# Mutations in a 64-residue minibinder against a Toprim domain-containing protein

Target, Toprim domain-containing protein from Bacteroidales: MELRNRFFKGCIPPKDISLKHNGSDVCAVFEGFMDYLSAMQLGIIASDQLVLNSVSNVEMAVEALQGYERIECFLDNDEAGRRTFQRLHDCFGERVIDRSSLYADHKDLNEFLLSKNAGNNV

Starting binder design: QRIKEFDFKEMLKEVIKYFYREIKRVFKKYKKTGDKKEFRKEIKRIIKVYFNKFLNILKEYANQ

Predicted starting complex, target first:
Amino acid sequence: MELRNRFFKGCIPPKDISLKHNGSDVCAVFEGFMDYLSAMQLGIIASDQLVLNSVSNVEMAVEALQGYERIECFLDNDEAGRRTFQRLHDCFGERVIDRSSLYADHKDLNEFLLSKNAGNNV
Amino acid sequence: QRIKEFDFKEMLKEVIKYFYREIKRVFKKYKKTGDKKEFRKEIKRIIKVYFNKFLNILKEYANQ
């Protein structure tokens, strides 16, 4: 209990989550602004958007996401991204959709855009 | 912790940081391989992708 309270106070410097309201019942979840900007380039738009800014903010994201009927995850194809997705799926079940298959051979959306194997889809 | 709106300055900082990092990576690769064709191709693609991100940030700022 005391360690938890001390840890919370000691984490004041971490960035907050960023949320953009567009009046949607759907929210897209990104790890960082680069992922969001890459999704814009791909034409993945028309929902609300949440940027974690750190995978350590997943618990705050859980609170922010309570009201959405669908949550679409565009997380990194690495251990931290998979753990973050798993946590969201544990909380929301079928409401959480994993969209990482779009860039399955890449770490993230930006790498997919930059890859010569993905062609010139910018 | 807090929920906040999208910060134009933070997005710009991220794009500049990643752009610089990608340029350095491509120069380092060219220094190692000497492959001019691949170097030109990668530089052109990086410029195109990141310029688009800058434009989208400006659009987002103008719409606020």
């Amino acid at each position: 209990m005391e360690l938890r309270n001390r840890f919370f106070k000691g984490c004041i410097p971490p960035k907050d989550i960023s949320l953009k309201h567009n009046g949607s019942d759907v929210c897209a979840v990104f790890e960082g602004f680069m992922d969001y900007l890459s999704a814009m380039q791909l034409g993945i738009i028309a929902s609300d958007q949440l940027v974690l800014n750190s995978v350590s903010n997943v618990e705050m994201a859980v609170e922010a996401l309570q009201g959405y009927e669908r949550i679409e995850c565009f997380l990194d194809n690495d251990e931290a991204g998979r753990r973050t997705f798993q946590r969201l799926h544990d909380c929301f079940g079928e409401r959480v959709i994993d969209r990482s298959s779009l860039y399955a051979d890449h770490k993230d959306l930006n790498e997919f855009l930059l890859s010569k194997n993905a062609g010139n889809n910018v | 912790q807090r929920i906040k709106e999208f910060d134009f300055k933070e997005m710009l900082k991220e794009v500049i940081k990643y752009f610089y990092r990608e340029i350095k990576r491509v120069f380092k690769k060219y220094k190692k391989t000497g492959d001019k064709k691949e170097f030109r191709k990668e530089i052109k693609r990086i410029i195109k992708v990141y310029f688009n991100k800058f434009l989208n940030i400006l659009k987002e700022y103008a719409n606020q």

Everything here is in silico: the structures are modelled, and the binding outcomes are predictions based on how a model scores the interface, not measurements.

## p.Glu5Ser + p.Asn52Ala + p.Asn56Leu

If the binder is given p.Glu5Ser + p.Asn52Ala + p.Asn56Leu, it will likely bind the target better than the starting design, which is the first working design. Binder residue 5 sits in a loop and only grazes the target's Ser18 and Leu19, before and after. On helix 2, Ala52 keeps the contact Asn52 had with the target's Gln41. Leu56 keeps Asn56's contact with the target's Met40 and adds Gln41. A plausible reason is that leucine suits nonpolar Met40 better than polar asparagine does, though the three mutations are not separated. All three carry forward into the working design.

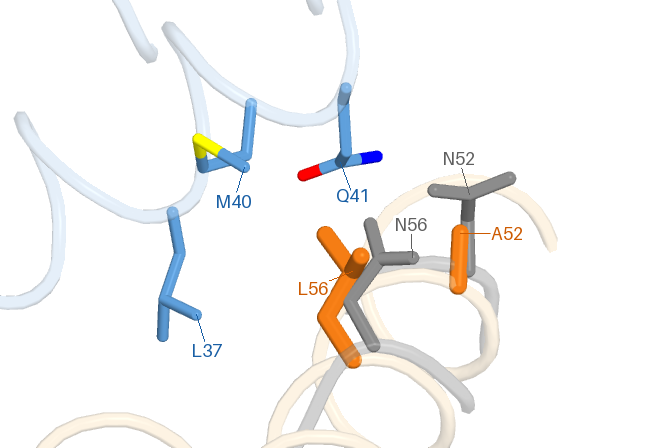
Close-up of p.Asn56Leu and p.Asn52Ala, with the old side chains in gray, the new ones in orange and the target's Leu37, Met40 and Gln41 in blue. Only one of the repeated predictions is pictured each time, with dashes for its possible hydrogen bonds; the text follows the consensus of the predictions, so the two can differ.

## p.Phe6Trp + p.Met11Trp + p.Val49Leu + p.Lys53Ala

Predicted affinity of the binder for the target following p.Phe6Trp + p.Met11Trp + p.Val49Leu + p.Lys53Ala, with the working design as reference, decreases sharply. In the working design, Phe6 (loop) fills a cluster made by the target's Ser18, Leu19, Lys20, Phe33, Tyr36, Gln49 and Val51. Met11 (helix 1) touches Phe33 and Tyr36. On helix 2, Val49 meets Leu113, Leu114 and Asn117, and Lys53 hydrogen-bonds to Ser38, Gln41 and Asn110. The model cannot place this mutant reliably, so there are no new contacts to read. Two bulky tryptophans may be too large for the space, but no single mutation can be blamed. The working design stays as it was.

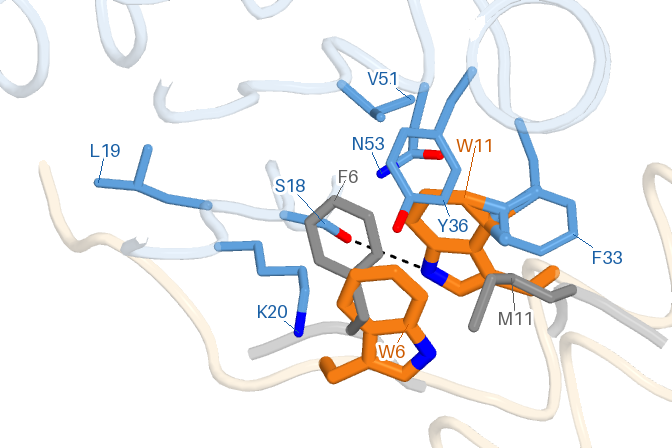
Close-up of p.Phe6Trp and p.Met11Trp, with the target's Ser18, Leu19, Lys20, Phe33, Tyr36, Val51 and Asn53.

## p.Arg2Asn + p.Lys4Pro + p.Glu38Gln + p.Lys53Leu

The p.Arg2Asn + p.Lys4Pro + p.Glu38Gln + p.Lys53Leu variant is predicted to lose affinity for the target. On the binder's N-terminal strand, Arg2 forms a salt bridge with the target's Asp16 and a backbone hydrogen bond with Ile17; Asn2 has no lasting contact. Pro4 still touches Asp16 and bonds to Leu19 through its backbone, but Lys4's backbone bond with Ile17 is gone. Residue 38 is away from the target either way. On helix 2, Leu53 gives up Lys53's hydrogen bonds and contacts Met34, Leu37, Gln41 and Leu113. Proline has no backbone N–H, which may account for the missing strand bond, though not necessarily for the whole drop. None of these mutations is kept.

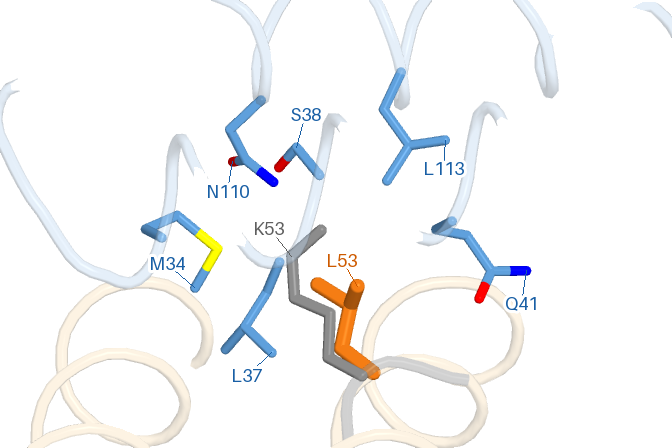
Close-up of p.Lys53Leu, with the target's Met34, Leu37, Ser38, Gln41, Asn110 and Leu113.

## p.Ile3Val + p.Glu14Tyr + p.Ala52Leu + p.Glu60Tyr

Assessed p.Ile3Val + p.Glu14Tyr + p.Ala52Leu + p.Glu60Tyr; the binder is predicted to underperform the working design by a wide margin. On the N-terminal strand, Ile3 touches the target's Leu19 and Met60, while Val3 only grazes Leu19. Tyr14 (helix 1) has a weaker hold on Phe33 and Met34 than Glu14 had. On helix 2, Leu52 still reaches Gln41, but Tyr60 loses Glu60's salt bridge with Lys20 and its hydrogen bond to Tyr36. Valine's smaller size may explain the thinner contact at position 3. The whole binder also shifts on the target, so the drop has no single clear source. The working design is unchanged.

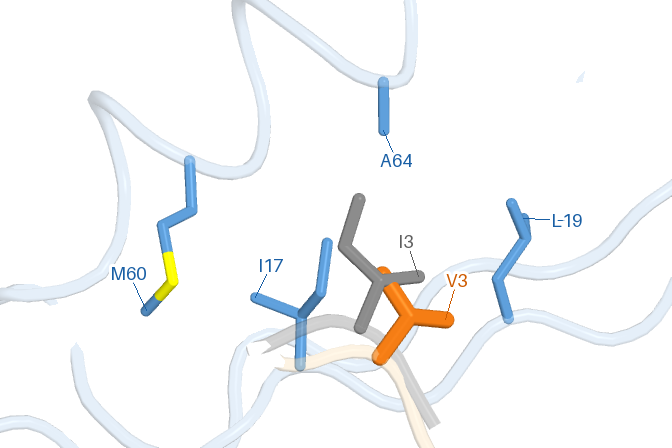
Close-up of p.Ile3Val, with the target's Ile17, Leu19, Met60 and Ala64.

## p.Lys4Glu + p.Glu22Phe + p.Arg45Gly + p.Leu56Phe

If the binder is given p.Lys4Glu + p.Glu22Phe + p.Arg45Gly + p.Leu56Phe, it will likely bind the target worse. Glu4 places a negative charge beside the target's Asp16, where Lys4 had a positive one, and the backbone bond with Ile17 is lost. Phe22 (helix 1) gains contact with Glu111 and Leu114. On helix 2, Gly45 loses Arg45's contact with Leu114, while Phe56 reaches Tyr36, Leu37 and Met40 but leaves Gln41. Repulsion between like charges at position 4 probably contributes, though the other mutations could too. The working design keeps its original residues.

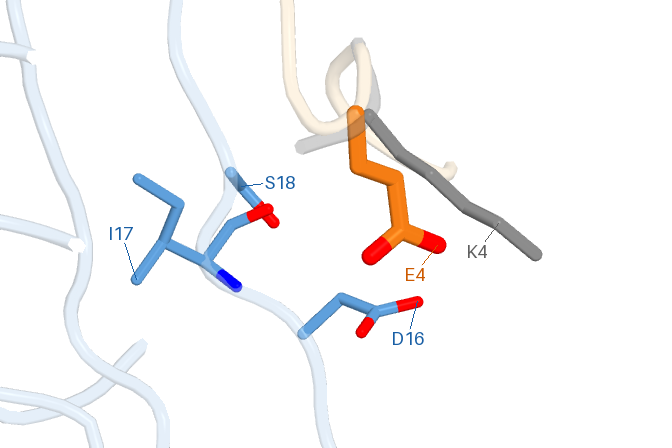
Close-up of p.Lys4Glu, with the target's Asp16, Ile17 and Ser18.

## p.Phe6Leu + p.Glu14Met + p.Glu22Arg + p.Ala52Arg

Predicted affinity of the binder for the target following p.Phe6Leu + p.Glu14Met + p.Glu22Arg + p.Ala52Arg, with the working design as reference, decreases strongly. Of the seven target residues Phe6 touches, Leu6 keeps only Phe33. On helix 1, Met14 holds Met34 but drops Phe33, while Arg22 gains a salt bridge with the target's Glu111 and keeps Leu114. Arg52 (helix 2) leaves Gln41 for Val122. Leucine is smaller than phenylalanine and has no aromatic ring, so the emptied cluster is a likely part of the loss, and the new salt bridge does not make up for it. Nothing is carried forward.

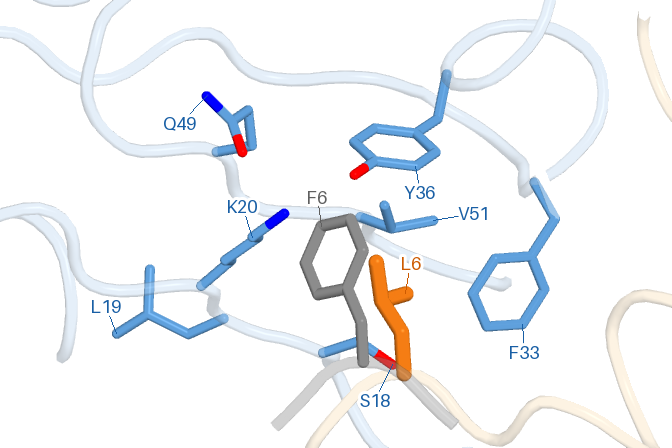
Close-up of p.Phe6Leu, with the target's Ser18, Leu19, Lys20, Phe33, Tyr36, Gln49 and Val51.

## p.Lys4Arg + p.Met11Ala + p.Lys41Glu + p.Lys53Gly

The p.Lys4Arg + p.Met11Ala + p.Lys41Glu + p.Lys53Gly variant is predicted to lose much of its affinity for the target. Arg4 keeps Lys4's backbone bonds with the target's Ile17 and Leu19 and adds a salt bridge with Asp16. Ala11 (helix 1) retains Phe33 but loses Tyr36. On helix 2, Glu41 gives up a faint contact with Gly119, and Gly53 loses all of Lys53's hydrogen bonds, leaving slight contact with Leu37 and Gln41. The likeliest reason is that alanine and glycine are too small to replace what they remove, though the two are not tested apart. The working design stands.

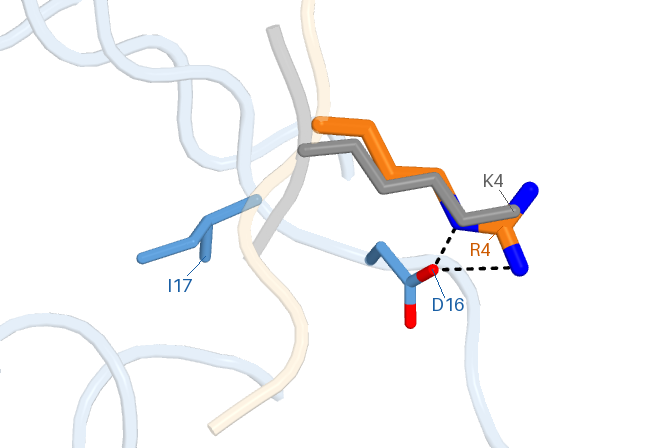
Close-up of p.Lys4Arg, with the target's Asp16 and Ile17.

## p.Asp7Glu + p.Glu14Tyr + p.Tyr18Ser + p.Leu56Ile

Assessed p.Asp7Glu + p.Glu14Tyr + p.Tyr18Ser + p.Leu56Ile; the binder is predicted to underperform the working design badly. Glu7 (loop) loses a light contact with the target's Phe33. On helix 1, Tyr14 keeps Phe33 but not Met34, and Ser18 has only faint contact with Met34 and Asn110, where Tyr18 held Met34 firmly. Ile56 (helix 2) keeps Met40 and Gln41 and gains Leu37. Small, polar serine is a poor stand-in for tyrosine against Met34, which may be part of the cause. The binder also shifts and loses backbone bonds at Arg2 and Lys4, so the blame stays shared. All four mutations are dropped.

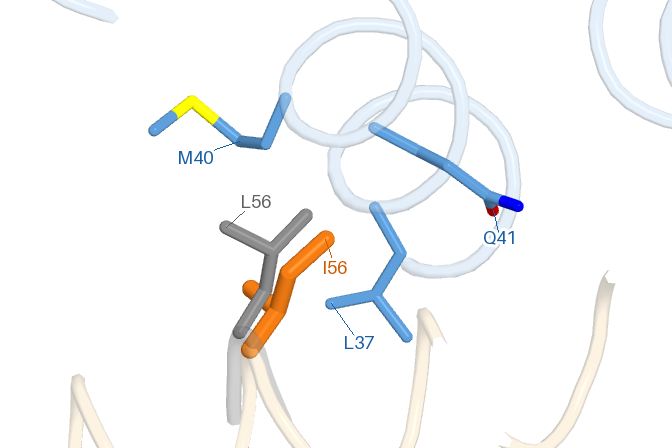
Close-up of p.Leu56Ile, with the target's Leu37, Met40 and Gln41.

## p.Glu14Gln + p.Val15Asn + p.Ile46Val + p.Lys53Leu

If the binder is given p.Glu14Gln + p.Val15Asn + p.Ile46Val + p.Lys53Leu, it will likely bind the target better. On helix 1, Gln14 keeps Glu14's contacts with the target's Phe33 and Met34, and Asn15 holds Met34 more firmly than Val15 did. On helix 2, Val46 loses a faint contact with Leu114. Leu53 trades Lys53's hydrogen bonds to Ser38, Gln41 and Asn110 for contacts with Leu37, Gln41 and Leu113. Leucine probably suits nonpolar Leu37 and Leu113, but it also appeared in a weaker mutant above, so it cannot take the credit alone. All four mutations join the working design.

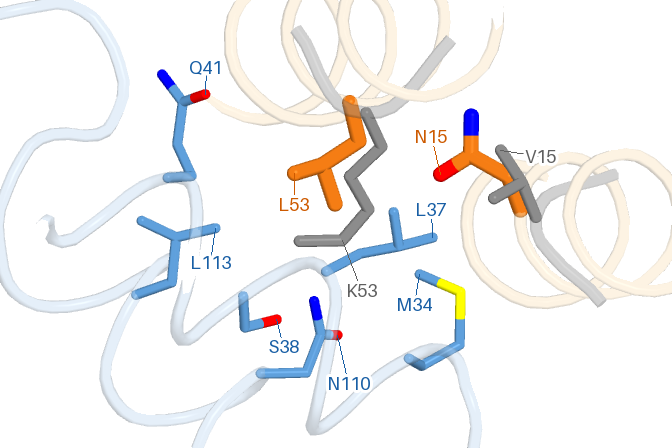
Close-up of p.Lys53Leu and p.Val15Asn, with the target's Met34, Leu37, Ser38, Gln41, Asn110 and Leu113.

## p.Arg2Asn + p.Lys4Ser + p.Glu60Leu

Predicted affinity of the binder for the target following p.Arg2Asn + p.Lys4Ser + p.Glu60Leu, with the working design as reference, is roughly maintained. Arg2 and Lys4 both form salt bridges with the target's Asp16. Asn2 has no lasting contact, and Ser4 keeps only a backbone bond with Leu19. At the end of helix 2, Leu60 still touches Tyr36 but loses Glu60's salt bridge with Lys20. Three salt bridges disappear at little predicted cost, and the contacts do not explain why. With no gain, the working design stays.

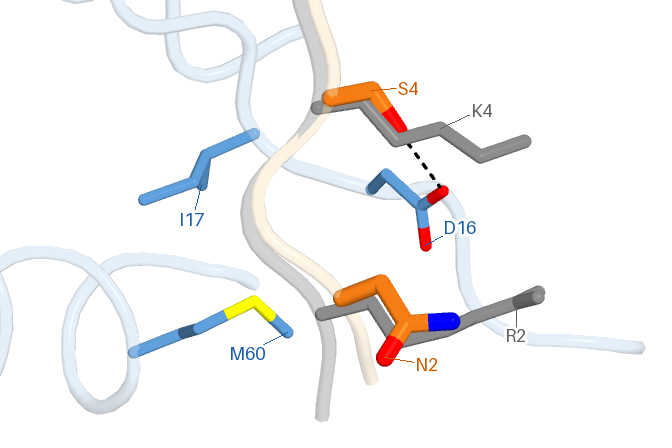
Close-up of p.Lys4Ser and p.Arg2Asn, with the target's Asp16, Ile17 and Met60.

## p.Arg2His + p.Lys4Thr + p.Lys48Arg

The p.Arg2His + p.Lys4Thr + p.Lys48Arg variant is predicted to keep about the affinity of the working design. His2 still touches the target's Asp16 and keeps the backbone bond with Ile17, but has no salt bridge. Thr4 also loses its salt bridge, keeps both backbone bonds, and adds a side-chain hydrogen bond to the backbone of Ile17. On helix 2, Lys48 only brushes Gly119 and Asn120, whereas Arg48's side chain hydrogen-bonds to the backbone of Asn117. These new hydrogen bonds may offset the lost charge pairs. None of the three mutations is adopted.

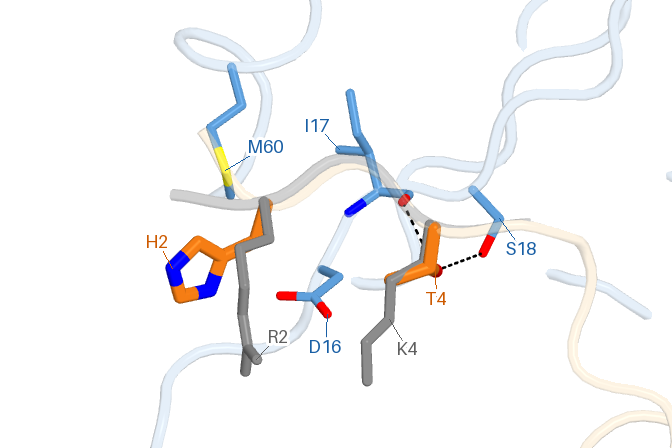
Close-up of p.Lys4Thr and p.Arg2His, with the target's Asp16, Ile17, Ser18 and Met60.

## p.Arg2Asn + p.Ile23Leu + p.Ala62Leu

Assessed p.Arg2Asn + p.Ile23Leu + p.Ala62Leu; the binder is predicted to perform much like the working design. Asn2 loses the salt bridge with the target's Asp16, yet this time it still touches Asp16 and Met60 and keeps the backbone bond with Ile17. Residues 23 (helix 1) and 62 (helix 2) are away from the target before and after. Asparagine is polar enough to sit beside Asp16 without a charge, which may be why the change is tolerated. The working design is not replaced.

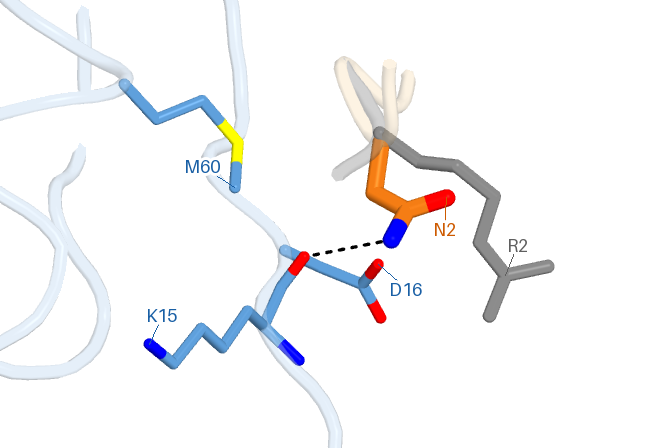
Close-up of p.Arg2Asn, with the target's Lys15, Asp16 and Met60.

## p.Arg2Asn + p.Lys48Arg + p.Ile57Lys

If the binder is given p.Arg2Asn + p.Lys48Arg + p.Ile57Lys, it will likely bind the target far worse. The model finds no reliable placement, so only the old contacts can be read: Arg2 with the target's Asp16 and Ile17, Lys48 lightly with Gly119 and Asn120, and Ile57 (helix 2) with Leu37. The first two mutations each appear in a mutant above that holds its predicted affinity. That makes p.Ile57Lys the main suspect, since it sets a positive charge against nonpolar Leu37, though it is never tested alone. The working design keeps Ile57.

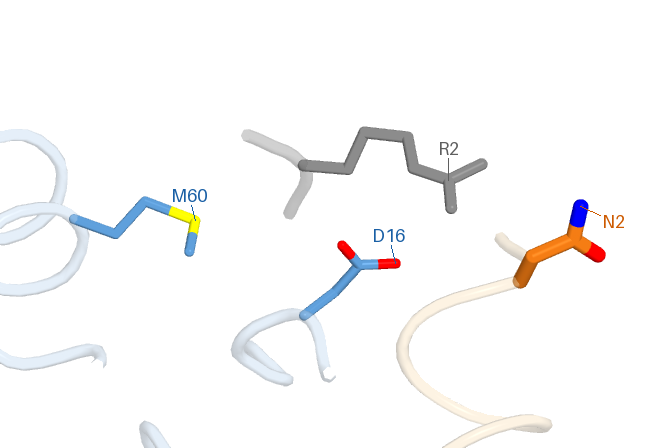
Close-up of p.Arg2Asn, with the mutant laid onto the earlier design's pose and the target's Asp16 and Met60 shown.

## p.Arg2Met + p.Ile3Leu + p.Tyr50Asn

Predicted affinity of the binder for the target following p.Arg2Met + p.Ile3Leu + p.Tyr50Asn, with the working design as reference, decreases greatly. Met2 touches only the target's Met60, losing both the Asp16 salt bridge and the Ile17 backbone bond. Leu3 keeps Leu19 but swaps Ile17 for His21. On helix 2, Tyr50 touches Met34 and hydrogen-bonds to Asn110; Asn50 does neither. Asparagine is smaller and lacks the aromatic ring, so this is a likely contributor, although the strand changes as well. The working design remains.

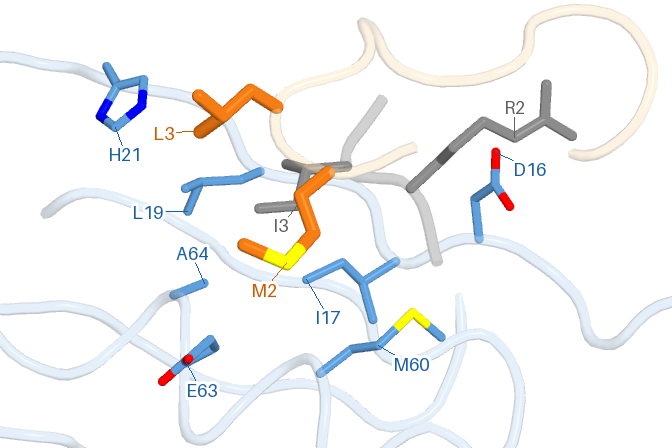
Close-up of p.Arg2Met and p.Ile3Leu, with the target's Asp16, Ile17, Leu19, His21, Met60, Glu63 and Ala64.

## p.Asn15Asp + p.Tyr18Pro + p.Lys48Arg

The p.Asn15Asp + p.Tyr18Pro + p.Lys48Arg variant is predicted to lose affinity for the target heavily. In the working design, Asn15 and Tyr18 on helix 1 both touch the target's Met34, and Tyr18 also meets Asn110. The mutant has no dependable modelled pose, so its own contacts are unknown. Proline tends to break helices, which makes p.Tyr18Pro a reasonable suspect, but p.Asn15Asp is not ruled out. The mutations are discarded.

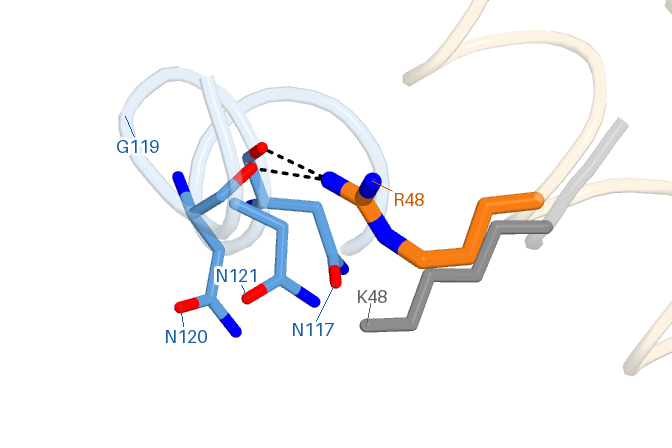
Close-up of p.Lys48Arg, with the target's Asn117, Gly119, Asn120 and Asn121.

## p.Lys4Ser + p.Lys48Arg + p.Glu60Leu

Assessed p.Lys4Ser + p.Lys48Arg + p.Glu60Leu; the binder is predicted to perform about like the working design. Ser4 replaces Lys4's salt bridge with a hydrogen bond to the target's Asp16 and keeps both backbone bonds. Arg48 remains a light contact near Asn117, Gly119 and Asn120. Leu60 loses the salt bridge with Lys20 and only skims Tyr36, Leu37 and Met40. Serine's polarity may be enough beside Asp16, while the tolerance at position 60 is not explained by the contacts. The working design carries on unchanged.

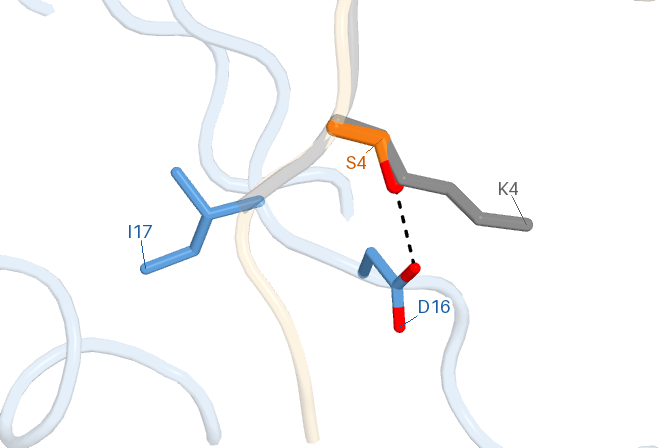
Close-up of p.Lys4Ser, with the target's Asp16 and Ile17.

## p.Asp7Trp + p.Tyr18Trp + p.Glu22Phe + p.Leu56Tyr

If the binder is given p.Asp7Trp + p.Tyr18Trp + p.Glu22Phe + p.Leu56Tyr, it will likely bind the target far worse. The residues replaced are Asp7 (loop), which touches the target's Phe33; Tyr18 and Glu22 (helix 1), which touch Met34 and Asn110, and Leu114; and Leu56 (helix 2), which touches Leu37 and Met40. The model gives no trustworthy pose for the mutant. Four large aromatic residues at once may crowd the interface, but the contacts cannot say which matters most. The working design is kept.

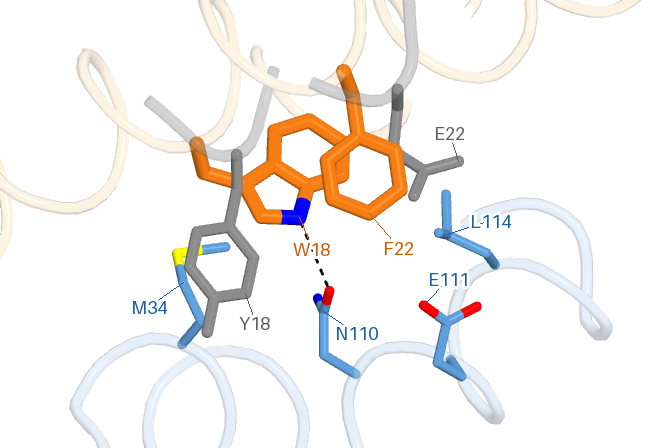
Close-up of p.Tyr18Trp and p.Glu22Phe, with the target's Met34, Asn110, Glu111 and Leu114.

## p.Arg21Gln + p.Glu22Asp + p.Tyr50Leu

Predicted affinity of the binder for the target following p.Arg21Gln + p.Glu22Asp + p.Tyr50Leu, with the working design as reference, decreases steeply. On helix 1, Arg21 only grazes the target's Asn110, and Glu22 touches Leu114. On helix 2, Tyr50 touches Met34 and hydrogen-bonds to Asn110. The mutant's pose is too uncertain to interpret. Leucine is nonpolar and cannot replace that hydrogen bond, which may matter here, but the helix 1 mutations are not excluded. The working design keeps Tyr50.

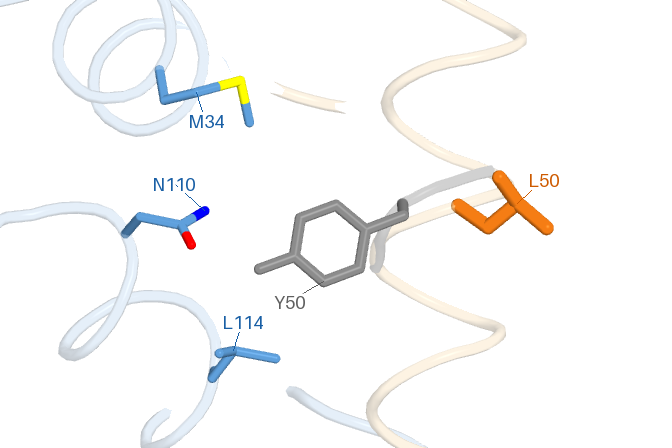
Close-up of p.Tyr50Leu, with the mutant laid onto the earlier design's pose and the target's Met34, Asn110 and Leu114 shown.

## The best design

The overall best is the working design reached with p.Glu14Gln + p.Val15Asn + p.Ile46Val + p.Lys53Leu, on top of p.Glu5Ser + p.Asn52Ala + p.Asn56Leu. It is predicted to bind far better than the starting design.

Final binder design: QRIKSFDFKEMLKQNIKYFYREIKRVFKKYKKTGDKKEFRKEIKRVIKVYFALFLLILKEYANQ

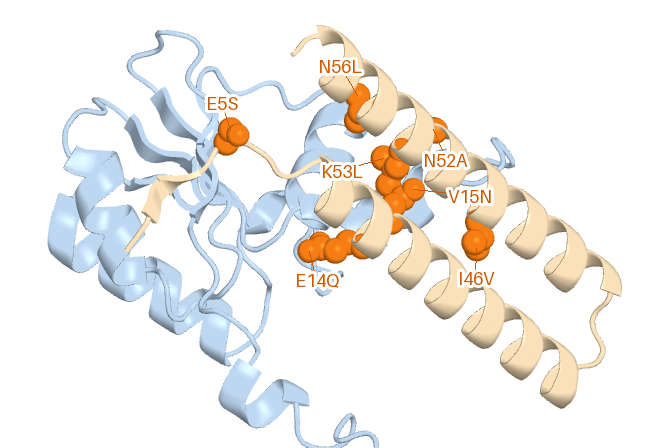
The whole final complex, with the target in pale blue, the binder in pale orange and the side chains that differ from the start as orange spheres.

## What this target wants from a binder

The predictions favor a nonpolar and aromatic core. Phe6 fills the cluster around the target's Phe33, Tyr36 and Val51, and both replacements, tryptophan and leucine, come in mutants that do far worse. Met11 supports it against Phe33 and Tyr36; tryptophan and alanine there share the same fate.

On helix 2, leucine at 53 and 56 suits the target's Leu37, with Leu113 and Met40 close by. Phenylalanine, isoleucine and tyrosine at 56 all come in weaker mutants. Ile57 is best left nonpolar. Tyr18 and Tyr50, beside Met34 and Asn110, are best left as tyrosine, since every replacement tried comes with a large predicted loss.

The strand edge is more forgiving. Arg2 and Lys4 pair with Asp16, but asparagine or histidine at 2, and serine or threonine at 4, can hold predicted affinity. Glutamate or proline at 4 is best avoided, as is methionine at 2. Ile3 is best kept. Glu60 can become leucine at little predicted cost, but tyrosine there came in a much weaker mutant.

Nearly all of these lessons come from mutations made together, so they are leads to test one at a time.